User: What is the target, and where is its binding site?

Expert: It is KhpA, a bacterial RNA-binding protein. The site is a mostly helical, hydrophobic surface bordered by charged residues. All structures and binding outcomes here are computed, not measured.

User: The target sequence is: MADQVEDIVSLVESVVVPLIDYPDEFEIVGNETDGTLLVEMRVNPEDAGKVIGRQGRVIKAIRTLARAAASRANMHVEVELLD

The starting minibinder is: SKSKKEYEEKLEKLAQKKIKRWEKIIDKLAKENDLDKEIKKVLILIFDDILRNQLSKALKKGVSKKKLKKRLEKIPGKFIKILKFIIENKNDDN

A model of the two together, with the target as the first chain:
Amino acid sequence: MADQVEDIVSLVESVVVPLIDYPDEFEIVGNETDGTLLVEMRVNPEDAGKVIGRQGRVIKAIRTLARAAASRANMHVEVELLD
Amino acid sequence: SKSKKEYEEKLEKLAQKKIKRWEKIIDKLAKENDLDKEIKKVLILIFDDILRNQLSKALKKGVSKKKLKKRLEKIPGKFIKILKFIIENKNDDN
């Protein structure tokens, strides 16, 4: 259970860090409750557009990968980029 | 300046070549492992955006072409490990 949460968080991190200019300001946490994993992240404001991408295509792609990994663990996942 | 423009054109050409190479690798891996078409599309999209961001960084910071090339070659290995985690039909258990 805990290893699977950490693996999903690591997946999201491995996608986001290469996309951004200020990786030292990147923050990510995962909290699991009742089979739902909430992954919340923050980036430098100048990097938010890179993580979201045009028409949200990048954050949607991140969510697609996270959901595939969470399905193996029988978890529902939500990925949110915080203000 | 003309030399800065020439440098930018060389990096764009390298980026396009790397994108095409990576699309072929992902396509081959998808066929060999029976990956979901949606996962394949997502991986291609992500690699393209990562590559373009790394090239933009190289232009801003003046990172050498050789150093950039080495960093870009390591990115696919990270995603291959993650792909094994996503795929339900596990070949590593054998």
């Amino acid at each position: 259970m805990a290893d699977q949460v950490e693996d999903i968080v690591s997946l999201v991190e491995s996608v986001v860090v290469p996309l951004i200019d200020y990786p030292d300001e990147f923050e990510i946490v995962g909290n699991e409750t009742d089979g739902t994993l909430l992954v919340e992240m923050r980036v430098n404001p100048e990097d938010a557009g890179k993580v979201i991408g045009r028409q949200g295509r990048v954050i949607k792609a991140i969510r697609t990968l996270a959901r595939a990994a969470a399905s193996r663990a029988n978890m529902h996942v939500e990925v949110e980029l915080l203000d | 300046s003309k030399s800065k423009k020439e440098y930018e054109e060389k990096l764009e050409k390298l980026a396009q070549k790397k994108i095409k190479r990576w699309e072929k690798i992902i396509d081959k891996l998808a066929k060999e492992n029976d990956l979901d078409k949606e996962i394949k599309k997502v991986l291609i999209l992500i690699f393209d955006d990562i590559l373009r961001n790394q090239l933009s960084k190289a232009l801003k910071k003046g990172v050498s072409k050789k150093k950039l090339k080495k960093r870009l070659e390591k990115i696919p290995g990270k995603f291959i490990k993650i792909l094994k985690f996503i795929i339900e039909n596990k070949n590593d258990d054998n």

Binder I46, in helix 2, rests against target V15, A61 and L65. Does I46F reduce binding?

Expert: Yes, it reduces predicted binding, and no reliable pose emerges. The ring is probably too bulky here. The starting design remains the template, meaning the best so far, on which each new design is built and judged.

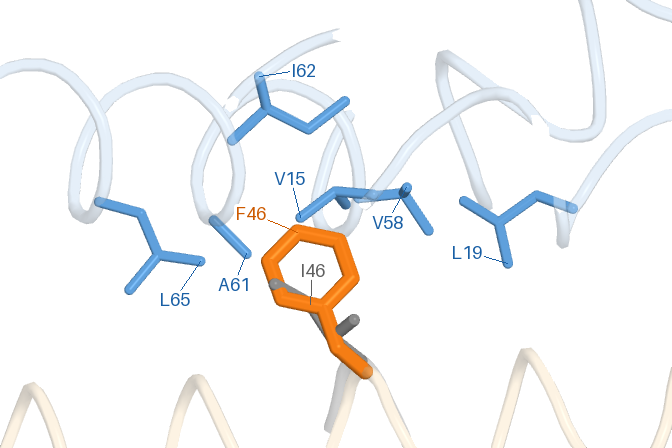
I46F near target V15, A61 and L65, with the old side chain gray, the new one orange and target residues blue. These views use one predicted model apiece and draw its polar contacts as dashes; the text counts only contacts that most of the models share.

User: Binder F85, in helix 3, contacts target D7, and binder loop residue E88 grazes target R72. How does affinity change with F85L+E88K?

Expert: Predicted affinity rises. L85 keeps the contact with target D7, which K88 now brushes too. A positive charge may suit that acidic neighbor, but neither edit is tested alone. Both enter the template.

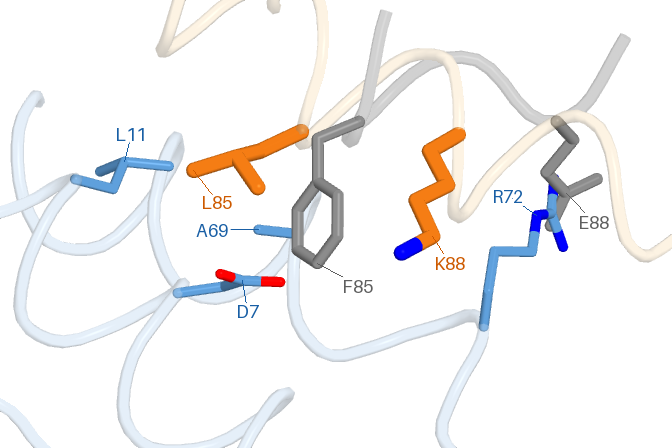
F85L+E88K with target D7, L11 and R72.

User: In binder helix 2, I39 touches target L65, while K57 hydrogen-bonds to the target's I20 backbone and pairs with its D21. True or false: I39A+K57L would boost affinity.

Expert: False; predicted affinity drops sharply, with no dependable pose. Losing hydrophobic bulk, polar bonds or both could be responsible.

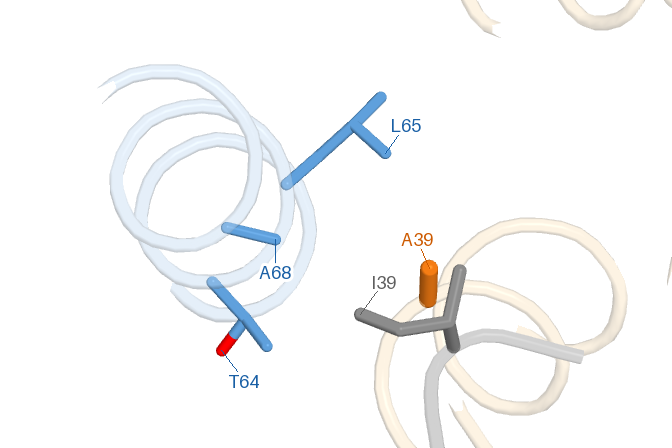
I39A beside target T64, L65 and A68.

User: Binder I86, in helix 3, sits against target A68. Does I86V reduce binding?

Expert: No, predicted binding holds. Valine touches target L65 and A68, so a smaller hydrophobic group seems adequate. The template keeps I86.

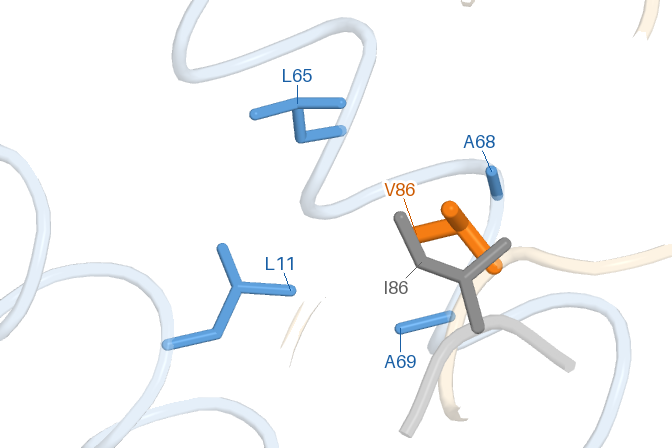
I86V among target L65, A68 and A69.

User: Besides that I86 contact, binder loop residue K90 lies against target R72. What does I86E+K90L do to affinity?

Expert: Predicted affinity falls steeply, and the binder's placement becomes uncertain. A charge on a hydrophobic patch is a plausible cause, though K90L may contribute.

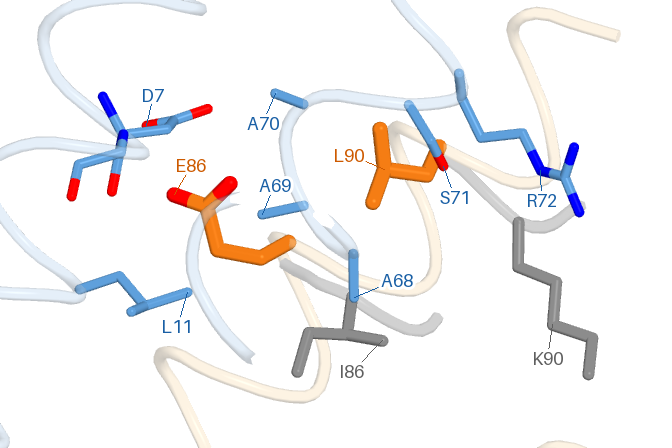
I86E+K90L laid onto the template's pose, near target A68, A69 and R72.

User: Binder Q54, in helix 2, hydrogen-bonds to the backbone of target P18. True or false: Q54N would boost affinity.

Expert: False; predicted affinity stays level. The shorter asparagine only skims target P18, suggesting that the bond is dispensable. Q54 stays.

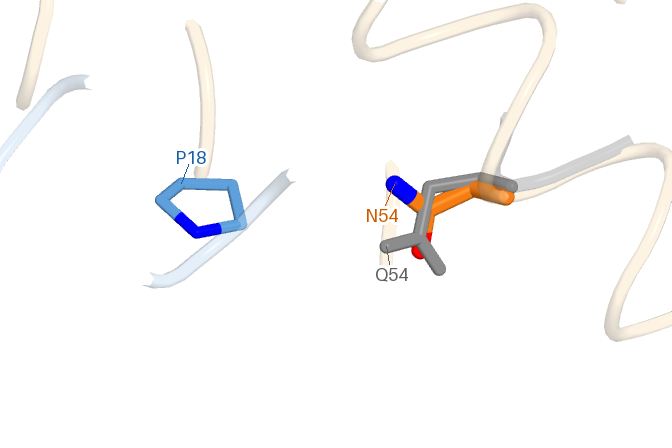
Q54N beside target P18.

User: Back to binder I46, against target V15, A61 and L65. Does I46L reduce binding?

Expert: No, it increases predicted binding. Leucine meets the same three residues, so the contacts alone don't explain the gain; its different branching may fit more comfortably. L46 joins the template.

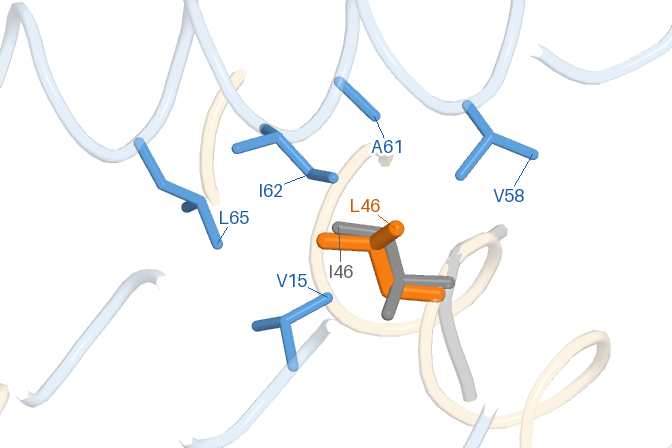
I46L among target V15, A61 and L65.

User: Binder I86 now touches target A69. Describe the change in affinity from I86E alone.

Expert: Predicted affinity falls. Glutamate still meets target A69 and adds a backbone hydrogen bond with target R72, but that probably cannot repay the cost of partly burying a charge.

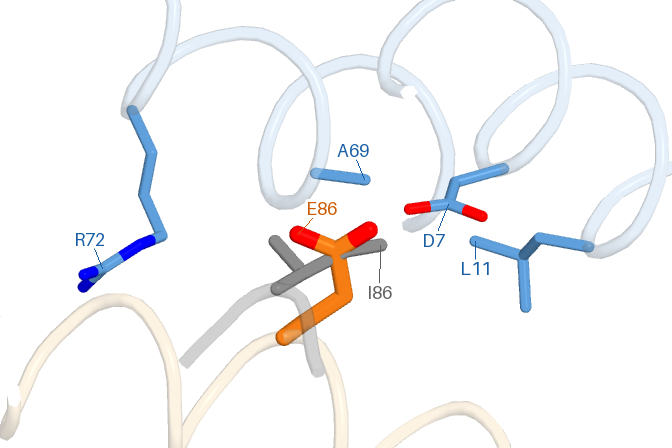
I86E with target A69 and R72.

User: Binder L46 contacts target V15, A61 and L65; a turn along, binder I50 covers target P18 and L19. True or false: L46F+I50L would boost affinity.

Expert: False; predicted affinity goes far down, without a trustworthy pose. This echoes the earlier phenylalanine result and suggests crowding, although I50L's share is unknown.

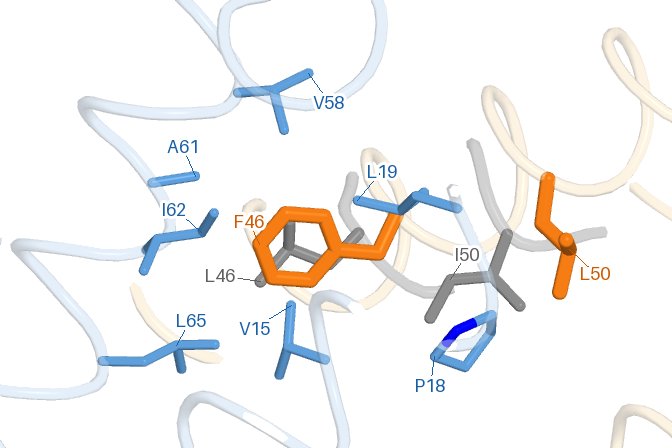
L46F+I50L near target V15, P18, L19 and L65.

User: Does L46H, at that same contact with target V15, A61 and L65, reduce binding?

Expert: Yes, it greatly reduces predicted binding, and no convincing complex forms. Histidine's rigid, polar ring probably matches this greasy surface poorly.

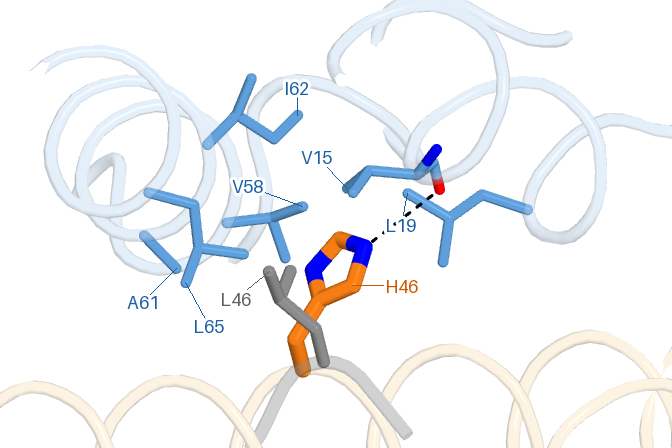
L46H among target V15, A61 and L65.

User: Binder K57 bonds to the backbone of target I20, while binder loop residue N89 has no consistent partner. How does affinity respond to K57E+N89L?

Expert: Predicted affinity falls heavily, leaving the pose unresolved. Glutamate might be repelled by nearby target D21, but the two edits' effects cannot be separated.

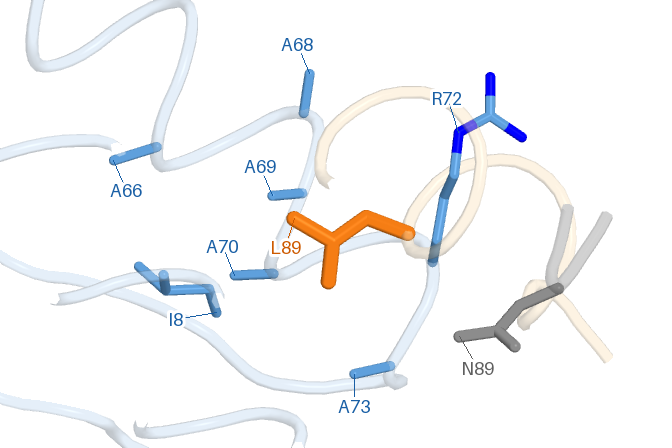
N89L laid onto the template's pose, near target A68, A69 and R72.

User: Binder L46 sits on target V15, A61 and L65, and binder I75, in helix 3, just reaches target P18. True or false: L46W+I75L would boost affinity.

Expert: False; predicted affinity plunges, and the binder has no clear placement. Tryptophan is probably too large, consistent with the other rings at this position, though I75L is not tested alone.

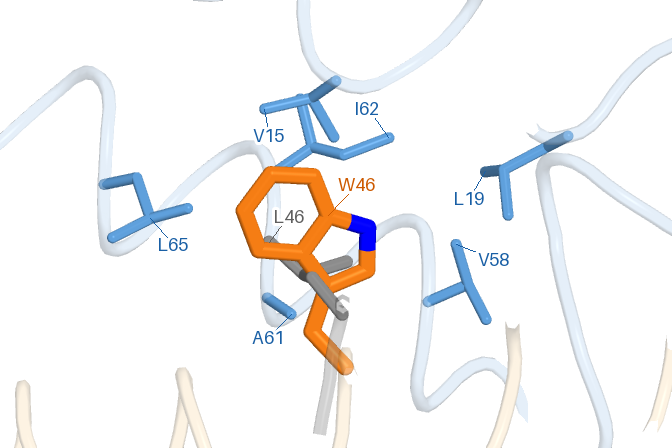
L46W among target V15, A61 and L65.

User: In binder helix 2, D49 forms a salt bridge with target R57, and I50 contacts target P18 and L19. Does D49N+I50F reduce binding?

Expert: Yes, predicted binding is much weaker. N49 touches target V58 and loses the salt bridge. F50 keeps its partners, but binder Q54 loses its hydrogen bond and helix 3 contacts shift. Either the lost charge or the added bulk could be responsible.

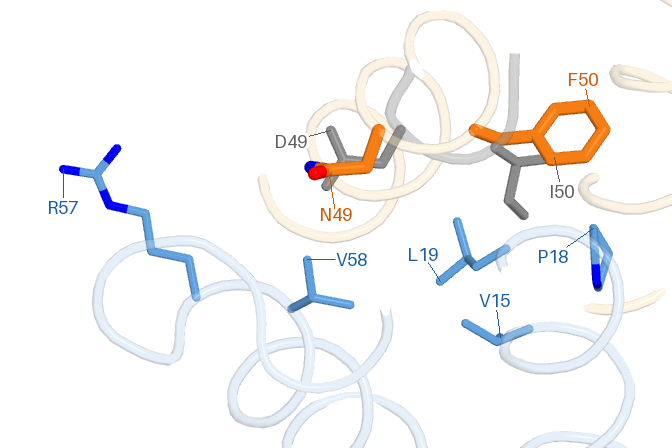
D49N+I50F with target P18, L19, R57 and V58.

User: Binder F47, in helix 2, makes no lasting target contact, while binder K90 leans on target R72. Describe the change in affinity from F47V+K90M.

Expert: Predicted affinity falls. Neither new residue steadily touches the target. Binder L85 and N89 replace I86 against target A69, and binder D92 pairs with target R72. The lost lysine contact may matter, or F47 may support the binder's own fold.

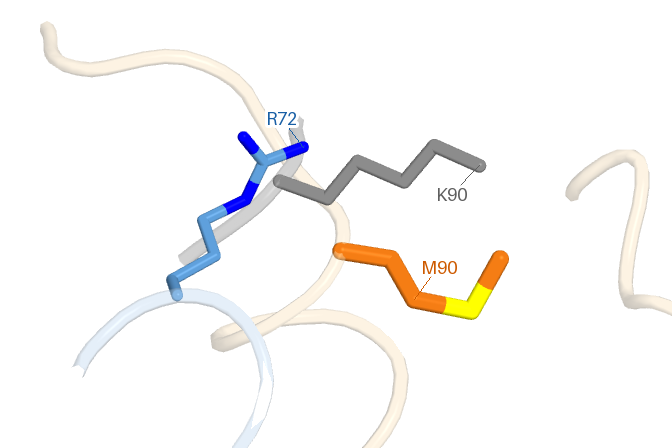
K90M near target R72, with the old binder laid onto the new pose.

User: Binder K78, in helix 3, grazes target S14. True or false: K78L would boost affinity.

Expert: False; predicted affinity stays level. Leucine only brushes target S14 and P18, probably too peripheral to help, while binder F79 and I86 lose contact with target V15 and A69, respectively. K78 stays.

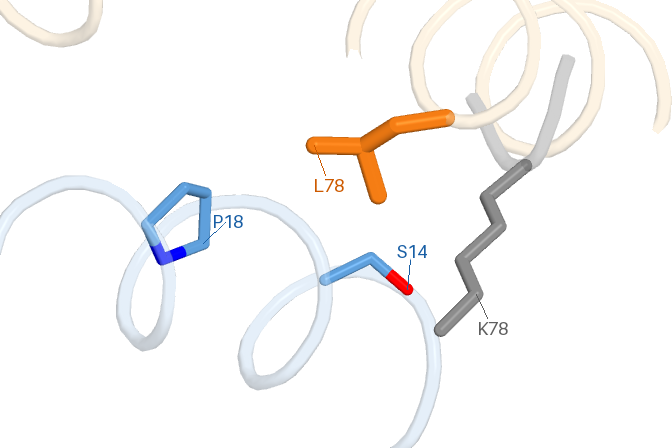
K78L beside target S14 and P18.

User: Binder N53, in helix 2, hydrogen-bonds to the backbone of target P18 and L19 and rests on the latter. Does N53E reduce binding?

Expert: No, predicted binding holds. Glutamate still touches target L19 and gains a salt bridge with target K50, perhaps offsetting the lost hydrogen bonds and the like charge of nearby target D21. N53 stays.

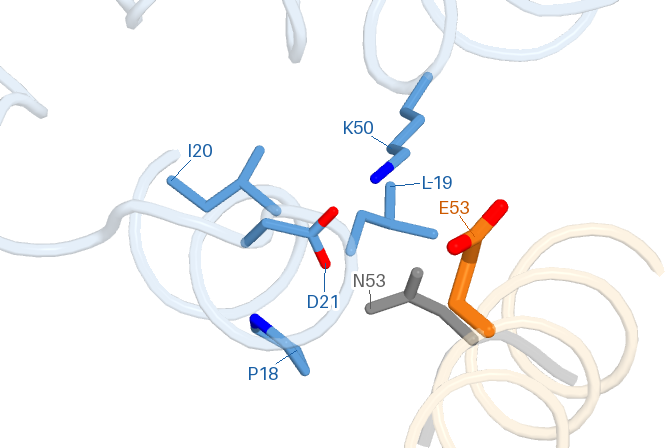
N53E with target L19, D21 and K50.

User: Binder V42, in helix 2, presses against target A61, T64 and L65. How does affinity change with V42A?

Expert: Predicted affinity rises substantially. Alanine keeps all three partners, while binder L46 gains target I62, binder I50 gains target V15, and binder I87 makes a backbone hydrogen bond with target R72. The smaller side chain probably lets the helices settle closer. A42 enters the template.

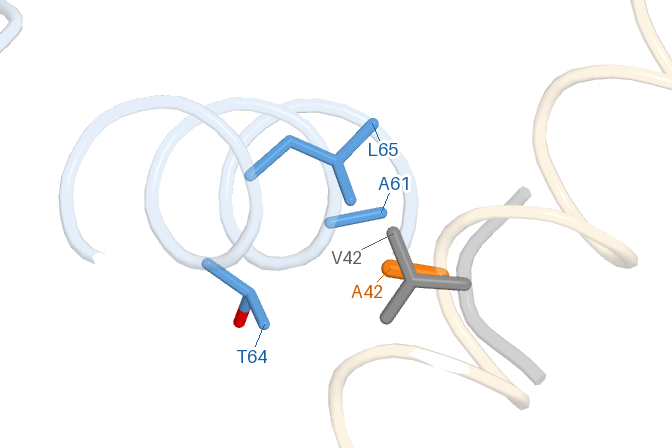
V42A against target A61, T64 and L65.

User: Binder I86 now spans target L65, A68 and A69. True or false: I86Q would boost affinity.

Expert: False; predicted affinity goes down sharply. Of those partners, glutamine keeps only A69. Some contacts appear elsewhere, but binder L85 loses target L11 and binder I87 loses its hydrogen bond. Even an uncharged polar group seems ill suited here.

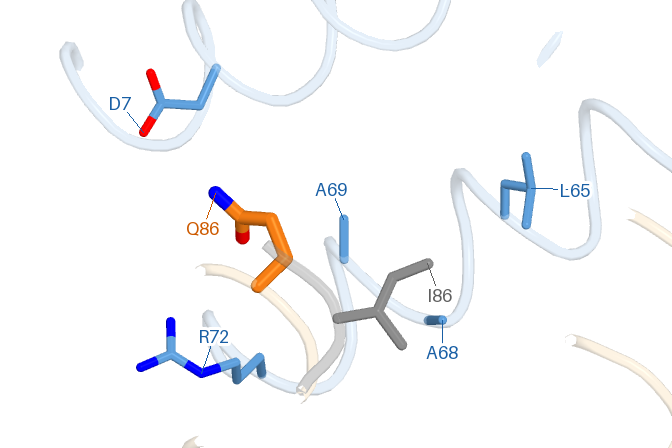
I86Q near target L65, A68 and A69.

User: Binder N33, in helix 1, has no stable target contact. Does N33H reduce binding?

Expert: No, predicted binding holds. Histidine finds no steady partner either, presumably because it lies away from the interface. N33 stays.

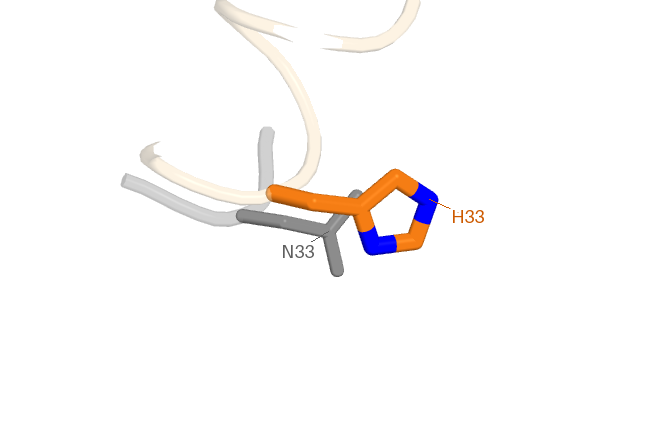
N33H, with no target residue close enough to draw.

User: Which design is best overall?

Expert: The one carrying V42A+I46L+F85L+E88K. It has a confidently modelled interface and is predicted to bind far better than the start.

Its sequence is: SKSKKEYEEKLEKLAQKKIKRWEKIIDKLAKENDLDKEIKKALILLFDDILRNQLSKALKKGVSKKKLKKRLEKIPGKFIKILKLIIKNKNDDN

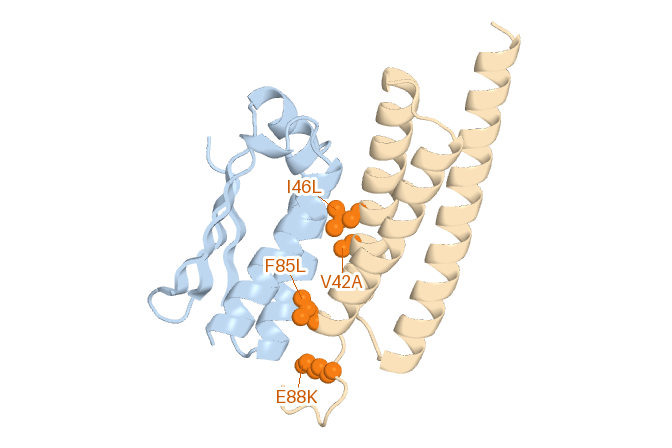
The final complex, with the target pale blue, the binder pale orange and side chains that differ from the start as orange spheres.

User: What does this target want from a binder?

Expert: The predictions favor closely fitted aliphatic side chains on binder helices 2 and 3. Position 42 does better with a small alanine against target A61, T64 and L65. Position 46 prefers leucine against target V15, A61, I62 and L65. Position 86 favors a hydrophobic residue, isoleucine or valine, near target L65 and A68. Binder I39, I50, I82 and L85 extend this surface, though their separate contributions are untested.

At the rim, binder N53, Q54 and K57 hydrogen-bond to the target backbone. The first two tolerate the substitutions tried, while keeping K57 looks prudent on the evidence of paired edits. Binder L85 and K88 are favored as a pair.

The predictions argue against rings at binder position 46 and polar or charged side chains at 86. At the center of this interface, they reward close fit over added bulk.